The target was a KOW domain-containing protein from Burkholderiaceae, possibly a single domain of a longer chain. Its binding site combined a short helical stretch, neighbouring loops and exposed strands, offering both hydrophobic side chains and backbone groups available for hydrogen bonding.

Target sequence: MASKSGDEVKVGDTLIVGFNGGIAQVKALRPYQGQLLELMGEGTQIASFHGTPAEMTLCAKSVFNVA

Starting nanobody sequence: QVQLVESGGGLVQAGGSLRLSCAASGRISSNYAIGWFRQAPGKEREIVGAINNAGGRTYYADSVRGRVTISRDYAQNTVYLQMNSLKPEDTAVYYCAALDPSLITSEEDYIGTSYWGQGTQVTVSS

Folding the sequences together gives this model.
């Protein structure tokens, strides 16, 4: 039931996701610096996760469910 | 289950204007954006701009910034691309597509695009 905006997600958070069996724990975060930043919002981050090569862009102010 | 259909393309003289439409026939998640793309013969498809489905934020590529505007009509479930000061270099097939920003981790990689339309031709004569 918990949630965070994408800019508030921290390393170690476990997100409810559409891959890796439905949950993934954040391993690292880096800033999104691509050309769509103004669309996505300041503070947008790219997350990598334990146990999977998948990455996910956490748009600032979008809401993500935290297990 | 979502279809995007482009319309409004045609032949126009350089310096002219044209408005393209992207009509959606279904629900698109509020976390998506609608993007406009174009592809000239022999070139790779490139983004023209995008609008956030929920918040109305926009992005424009440097090659068109100041000459194009993207807007929405929520009642008609339609996104518009208004193009002004058209140049022969703007000649291309124009496409709209839904973007899932959570899948876009590279400046040059639009893996998260889906629901591509068939495109509408824009031809700008000199």
């Amino acid at each position: 039931m918990a949630s965070k905006s994408g800019d508030e997600v921290k390393v170690g958070d476990t997100l409810i996701v559409g891959f890796n069996g439905g949950i993934a724990q954040v391993k690292a975060l880096r800033p999104y610096q691509g050309q769509l930043l103004e669309l996505m919002g300041e503070g947008t981050q790219i997350a990598s996760f334990h146990g999977t090569p998948a990455e996910m862009t956490l748009c600032a102010k979008s809401v993500f469910n935290v297990a | 289950q979502v279809q995007l259909v482009e319309s409004g393309g045609g032949l126009v003289q350089a310096g002219g204007s044209l408005r393209l439409s992207c009509a959606a026939s279904g629900r698109i998640s509020s976390n998506y954006a609608i993007g406009w793309f174009r592809q000239a013969p022999g070139k790779e498809r490139e983004i023209v701009g995008a609008i956030n489905n929920a918040g109305g934020r926009t992005y424009y590529a440097d090659s068109v910034r100041g000459r194009v505007t993207i807007s929405r009509d929520y009642a008609q479930n339609t996104v518009y691309l208004q193009m002004n000061s058209l140049k022969p270099e703007d000649t291309a097939v124009y496409y709209c597509a839904a973007l899932d920003p959570s899948l876009i981790t590279s400046e040059e990689d639009y893996i998260g695009t889906s629901y591509w339309g068939q495109g509408t031709q824009v031809t700008v004569s000199s």

All structures and outcomes described here were computational predictions, and none was verified experimentally. Residues are numbered sequentially along each chain, rather than by an antibody scheme.

In the starting model, the nanobody's CDR2 region and framework Arg65 met target Gln35, Leu36, Glu38 and Leu39. CDR3 reached from target Gly34 across Met40 and Ile46 to the strand bearing Met56 and Thr57. Each mutant was compared with the parent sequence, meaning the best design up to that point. Every change was made in the nanobody.

Predicted binding affinity following Ser102→Ile + Glu107→Gly turned out lower. In CDR3, Ser102 had rested against target Met56 and shared a backbone hydrogen bond with Thr57, while Glu107 had contacted target Gly34 and Gln35. The mutant could not be placed reliably on the target. A branched side chain at 102 or added flexibility at 107 might have been responsible.

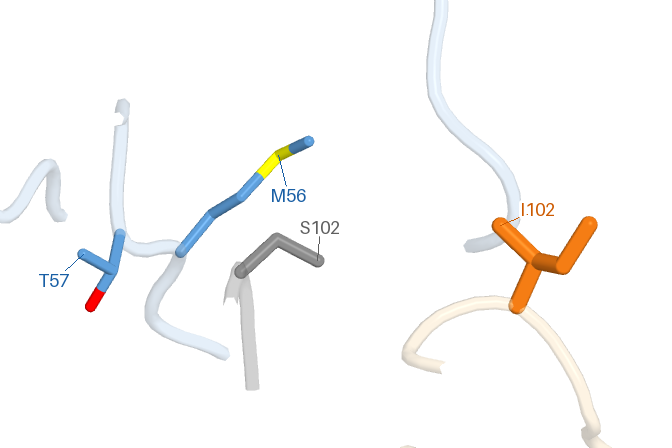
Ser102→Ile, overlaid on the parent's pose near Met56 and Thr57, with the old side chain gray, the new one orange and target residues blue. In every panel, a dashed line is a polar contact in that particular model; the text follows the consensus of the predictions, so the two can differ.

The effect of Gly55→Asp on predicted binding was negative. This CDR2 glycine had no persistent contact with the target, yet its replacement left the binding mode uncertain. The contacts offered no explanation, although glycine can adopt backbone angles that other residues tolerate poorly.

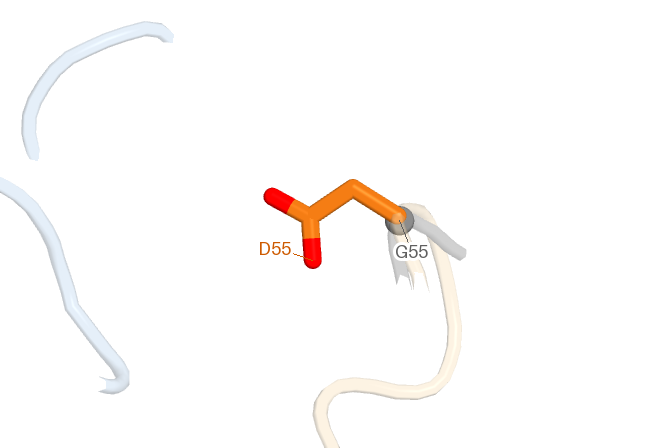
Gly55→Asp, overlaid on the parent's pose, with no target residue close enough to be drawn.

As far as binding the target went, Ser102→Arg + Glu107→Asp was predicted to be beneficial. Arg102 kept the Met56 contact and the backbone bond to Thr57, and also reached target Phe64. Arginine's long side chain can lie along such nonpolar surfaces. The shorter Asp107 packed against target Gly34 and Gln35 and hydrogen-bonded to the Gln35 backbone. Neither change could be credited alone, and both entered the parent sequence.

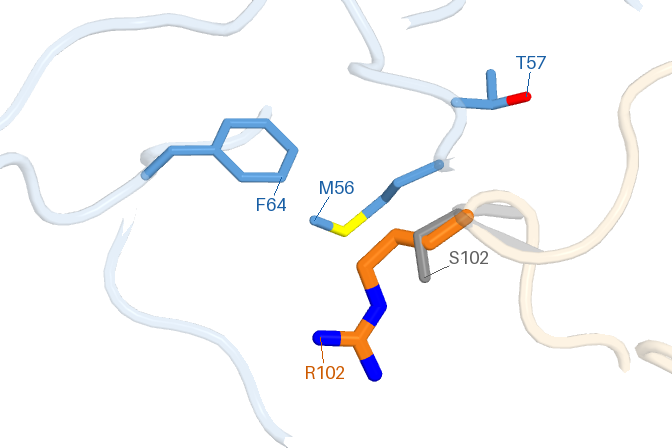
Ser102→Arg beside target Met56, Thr57 and Phe64.

Modelled affinity following Thr105→Val + Gly112→Arg came out lower. Valine, similar in shape to threonine but lacking its hydroxyl, still lay against target Ile46. Position 112 made no lasting contact before or after, so the contacts did not account for the decline.

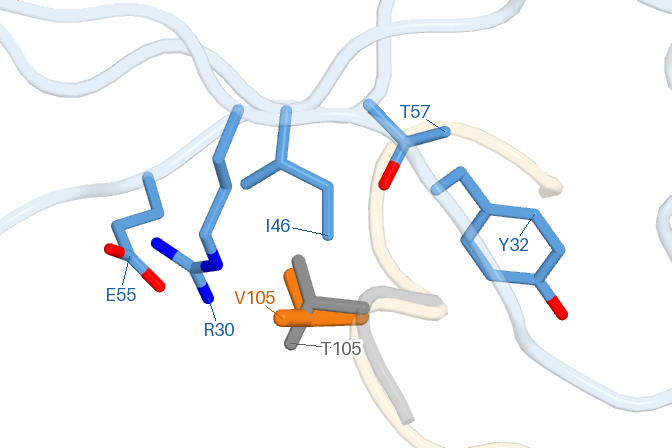
Thr105→Val near target Ile46, Glu55 and Thr57.

The computed effect of Tyr59→Arg + Asp107→Thr on binding was strongly negative. Tyr59 in CDR2 had hydrogen-bonded to target Gln35 and covered both it and Leu36, while Asp107 also engaged Gln35. No dependable pose remained, perhaps because the mutant altered both of these partners of Gln35 at once.

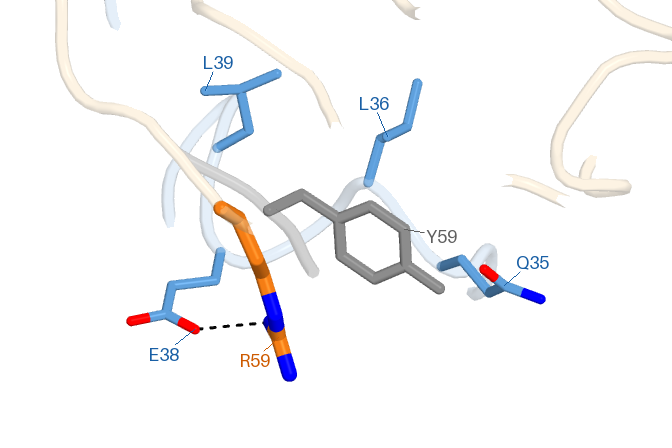
Tyr59→Arg near target Gln35, Leu36, Glu38 and Leu39.

For predicted binding, Thr105→Gln was highly detrimental. Threonine had packed against target Ile46, and with the longer, more flexible glutamine in this parent sequence, the complex was no longer modelled with confidence.

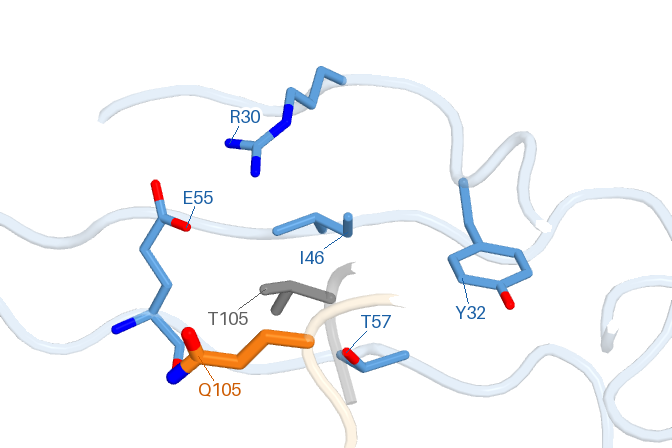
Thr105→Gln near target Ile46, Glu55 and Thr57.

Expected affinity following Thr105→Ser was much lower, again without a well-defined pose. Serine retained the hydroxyl but lacked the methyl group, which suggested that it offered too little surface to target Ile46.

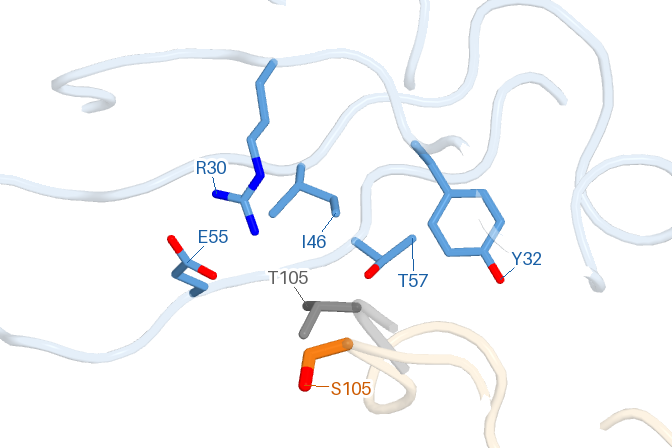
Thr105→Ser near target Ile46 and Thr57.

The effect of Arg57→Leu + Asp107→Ser on modelled binding was sharply negative. Arg57 in CDR2 had hydrogen-bonded to the backbone of target Leu39 and lain against Leu39 and Lys61. Leucine's side chain could not form that bond, and serine lacked the carboxylate that Asp107 presented near target Gln35. Either loss could have left the pose unresolved.

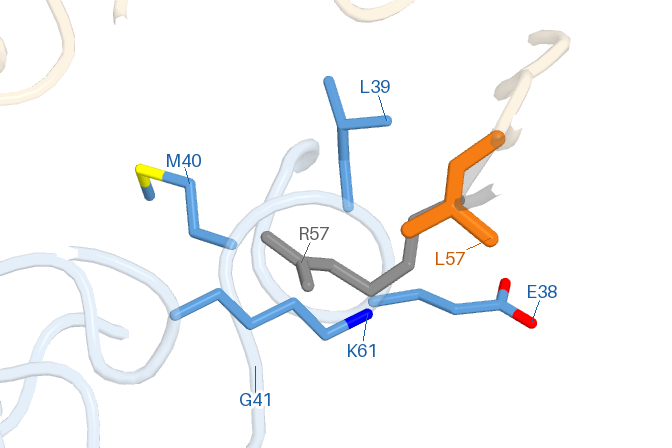
Arg57→Leu near target Glu38, Leu39 and Lys61.

As far as binding went, Ile51→Trp + Asp107→Glu was predicted to be very detrimental, and no reliable complex emerged. Ile51 in CDR2 had only grazed target Leu39, whereas Asp107 had bonded to the Gln35 backbone. Since glutamate had been accommodated at 107 in the starting design, the bulky tryptophan was a plausible cause, though it was not tested alone.

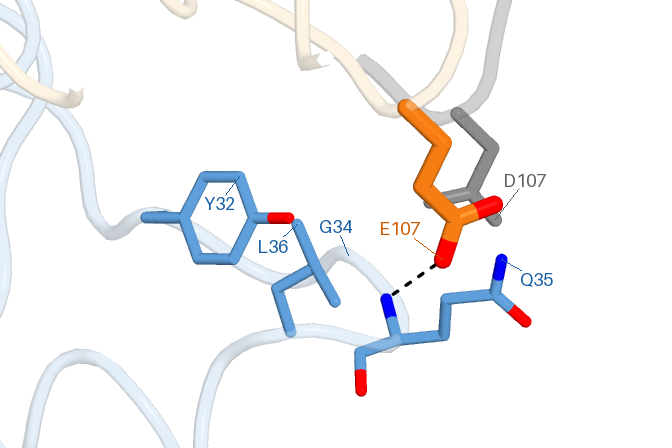
Asp107→Glu near target Tyr32, Gly34, Gln35 and Leu36.

Computed affinity following Arg102→Pro turned out far lower, with no settled binding mode. Proline could not match arginine's reach across target Met56 and Phe64. It also lacks an amide hydrogen and restricts the main chain, so it probably disrupted the backbone pairing with target Thr57.

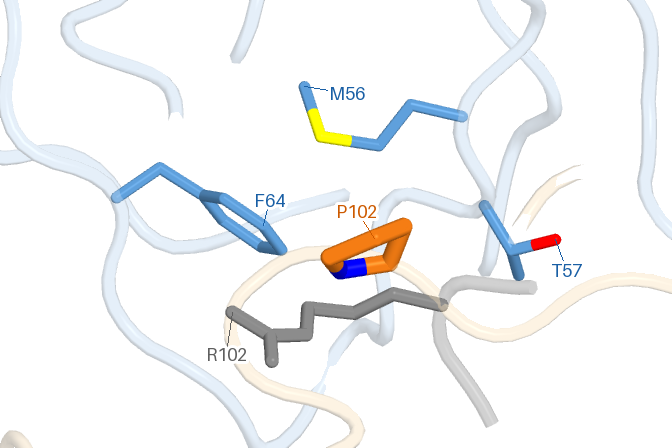
Arg102→Pro beside target Met56, Thr57 and Phe64.

The predicted effect of Tyr110→Val on binding was strongly positive. In the parent sequence, this CDR3 tyrosine had hydrogen-bonded to target Gln35. Valine gave up that bond and packed against target Leu36. A compact hydrophobic side chain apparently suited the leucine better than a large aromatic ring did, and Val110 was carried forward.

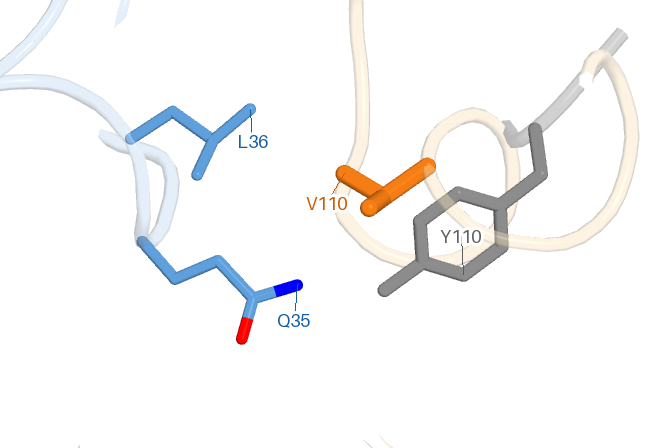
Tyr110→Val beside target Gln35 and Leu36.

For modelled binding, Ala50→Gly was severely detrimental. The CDR2 alanine had rested against target Leu39, and without its methyl group the nanobody found no convincing placement. The change probably removed a small but close hydrophobic contact, and may also have loosened the backbone.

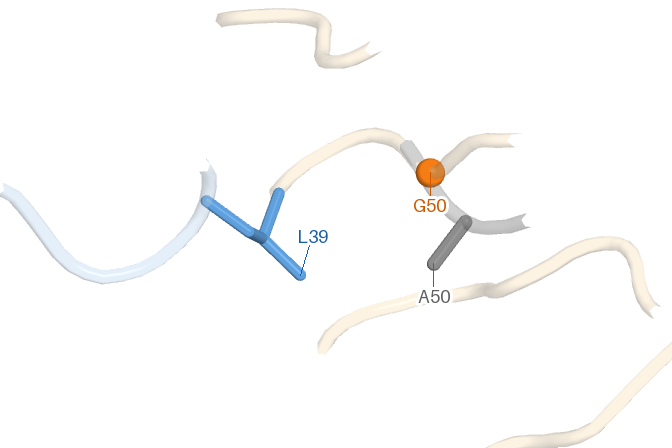
Ala50→Gly beside target Leu39.

Predicted affinity following Arg57→Ser was essentially unchanged. Serine kept the hydrogen bond to the backbone of target Leu39 and the contact with Lys61, but lost the bond to Glu38 and the packing against Leu39. Meanwhile, nanobody Asn52 and Tyr59 gained contacts with Leu39, including a hydrogen bond from Asn52 to its backbone, which may have compensated. The parent sequence retained Arg57.

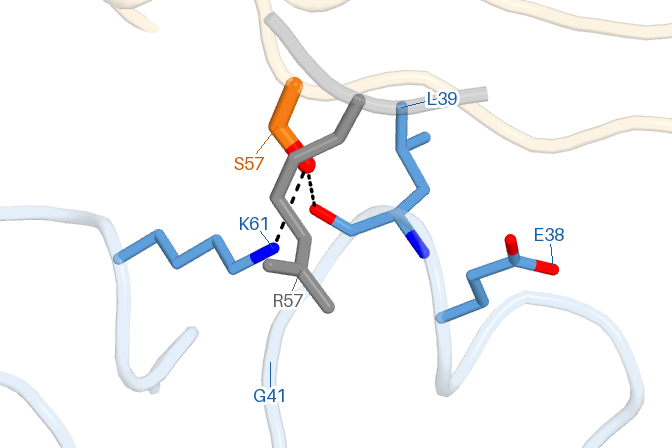
Arg57→Ser near target Glu38, Leu39 and Lys61.

The effect of Thr105→Gln on computed binding, now in the presence of Val110, was positive. Glutamine preserved the contact with target Ile46, extended to Glu55 and hydrogen-bonded to Thr57. Its methylene groups could supply the packing while its amide reached a polar partner. The same change had fared badly alongside Tyr110, so its value depended on the rest of CDR3, for reasons the contacts did not reveal. Gln105 joined the parent sequence.

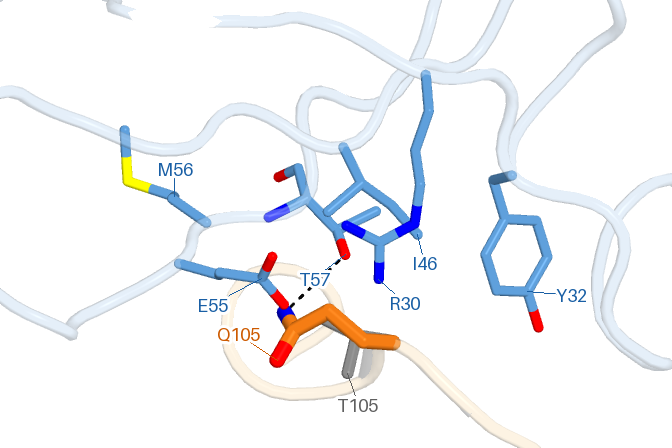
Thr105→Gln near target Ile46, Glu55, Met56 and Thr57.

As far as binding the target went, Gly55→Asp in this parent sequence was predicted to be highly detrimental. The glycine still had no stable contact to lose, yet the pose again became uncertain, consistent with a role in shaping CDR2.

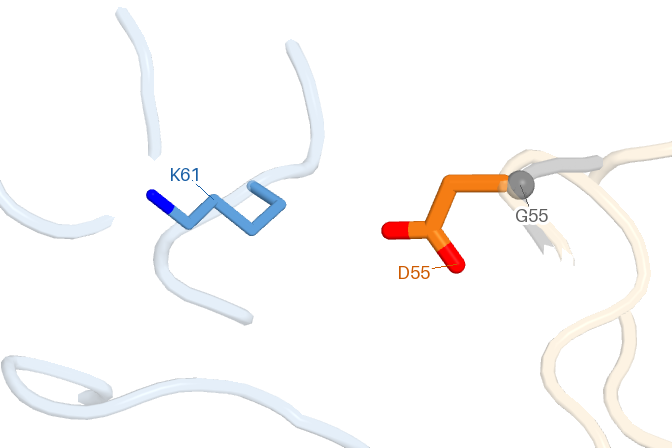
Gly55→Asp, overlaid on the parent's pose near target Lys61.

Modelled affinity following Gln105→Val turned out lower. Valine maintained the packing against target Ile46 but lost the Glu55 contact and the hydrogen bond to Thr57. This supported the inference that glutamine's length and polar tip both contributed in this background.

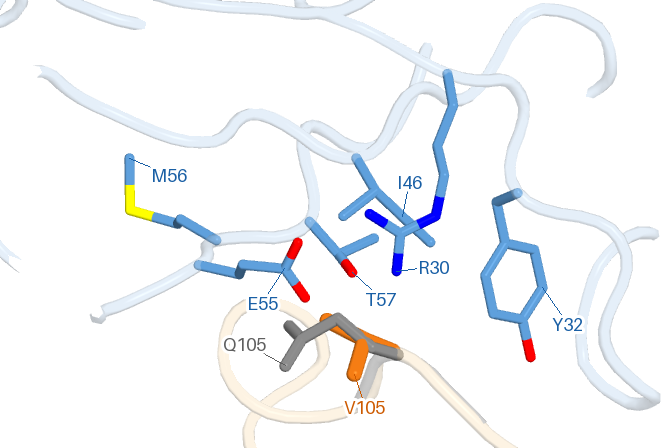
Gln105→Val near target Ile46, Glu55 and Thr57.

The expected effect of Asp107→Gly on binding was strongly negative. Aspartate had packed against target Gln35 and bonded to its backbone, and no trustworthy pose survived its removal. Made alone, this change indicated that position 107 mattered in its own right, whether through those contacts or by steadying the loop.

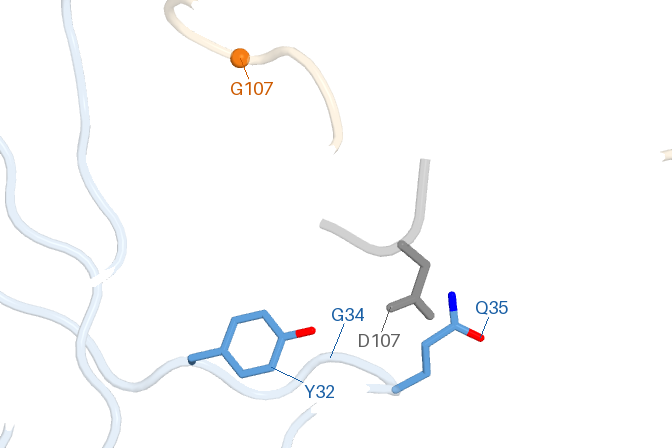
Asp107→Gly, overlaid on the parent's pose near target Tyr32, Gly34 and Gln35.

For predicted binding, Ser29→Pro + Gly55→Asp was very detrimental. Neither Ser29 in CDR1 nor Gly55 had consistently touched the target, but the mutant could not be positioned with confidence. Asp55 alone had done similar damage, so the proline's contribution remained unknown.

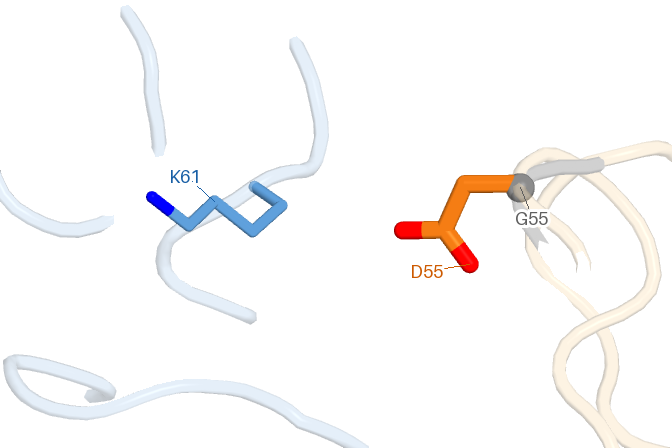
Gly55→Asp from the double mutant, overlaid on the parent's pose near target Lys61.

The best design overall carried Ser102→Arg + Thr105→Gln + Glu107→Asp + Tyr110→Val, all in CDR3. Its interface was modelled with confidence, and it was predicted to bind far better than the starting nanobody.

Final nanobody sequence: QVQLVESGGGLVQAGGSLRLSCAASGRISSNYAIGWFRQAPGKEREIVGAINNAGGRTYYADSVRGRVTISRDYAQNTVYLQMNSLKPEDTAVYYCAALDPRLIQSDEDVIGTSYWGQGTQVTVSS

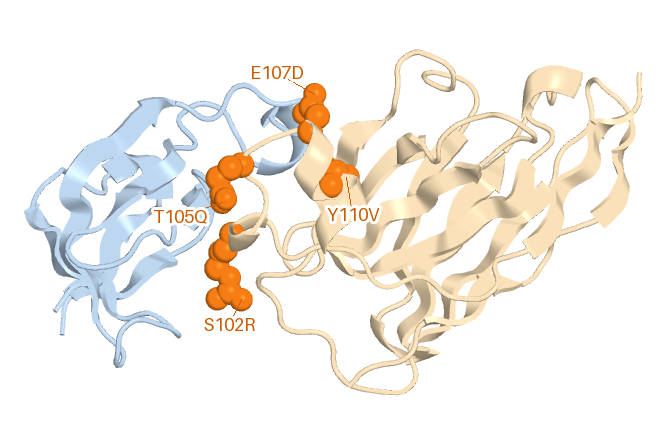
The final complex, with the target pale blue, the nanobody pale orange and the side chains that differ from the start shown as orange spheres.

Taken together, the predictions favored a binder that covered the target's hydrophobic side chains while hydrogen-bonding to the adjacent backbone. Along the target's strands, this meant a long side chain such as Arg102 over Met56 and Phe64, with its main chain free to pair with Thr57. Around target Gln35 and Leu36, it meant an acidic residue at 107 and a compact hydrophobic one at 110. With Val110 present, Gln105 was preferred for spanning target Ile46, Glu55 and Thr57.

On the target's helical stretch, the models favored Ala50 against Leu39 and a polar side chain at 57, either arginine or serine, that could bond to the backbone. Nanobody Tyr59, Arg65, Pro101 and Ile104 also carried the interface, with Arg65 forming a salt bridge to target Glu38, although none was changed on its own. The predictions argued against glycine at 50 or 107, proline at 102, serine or valine at 105, and aspartate in place of Gly55, even though that glycine made no steady contact with the target.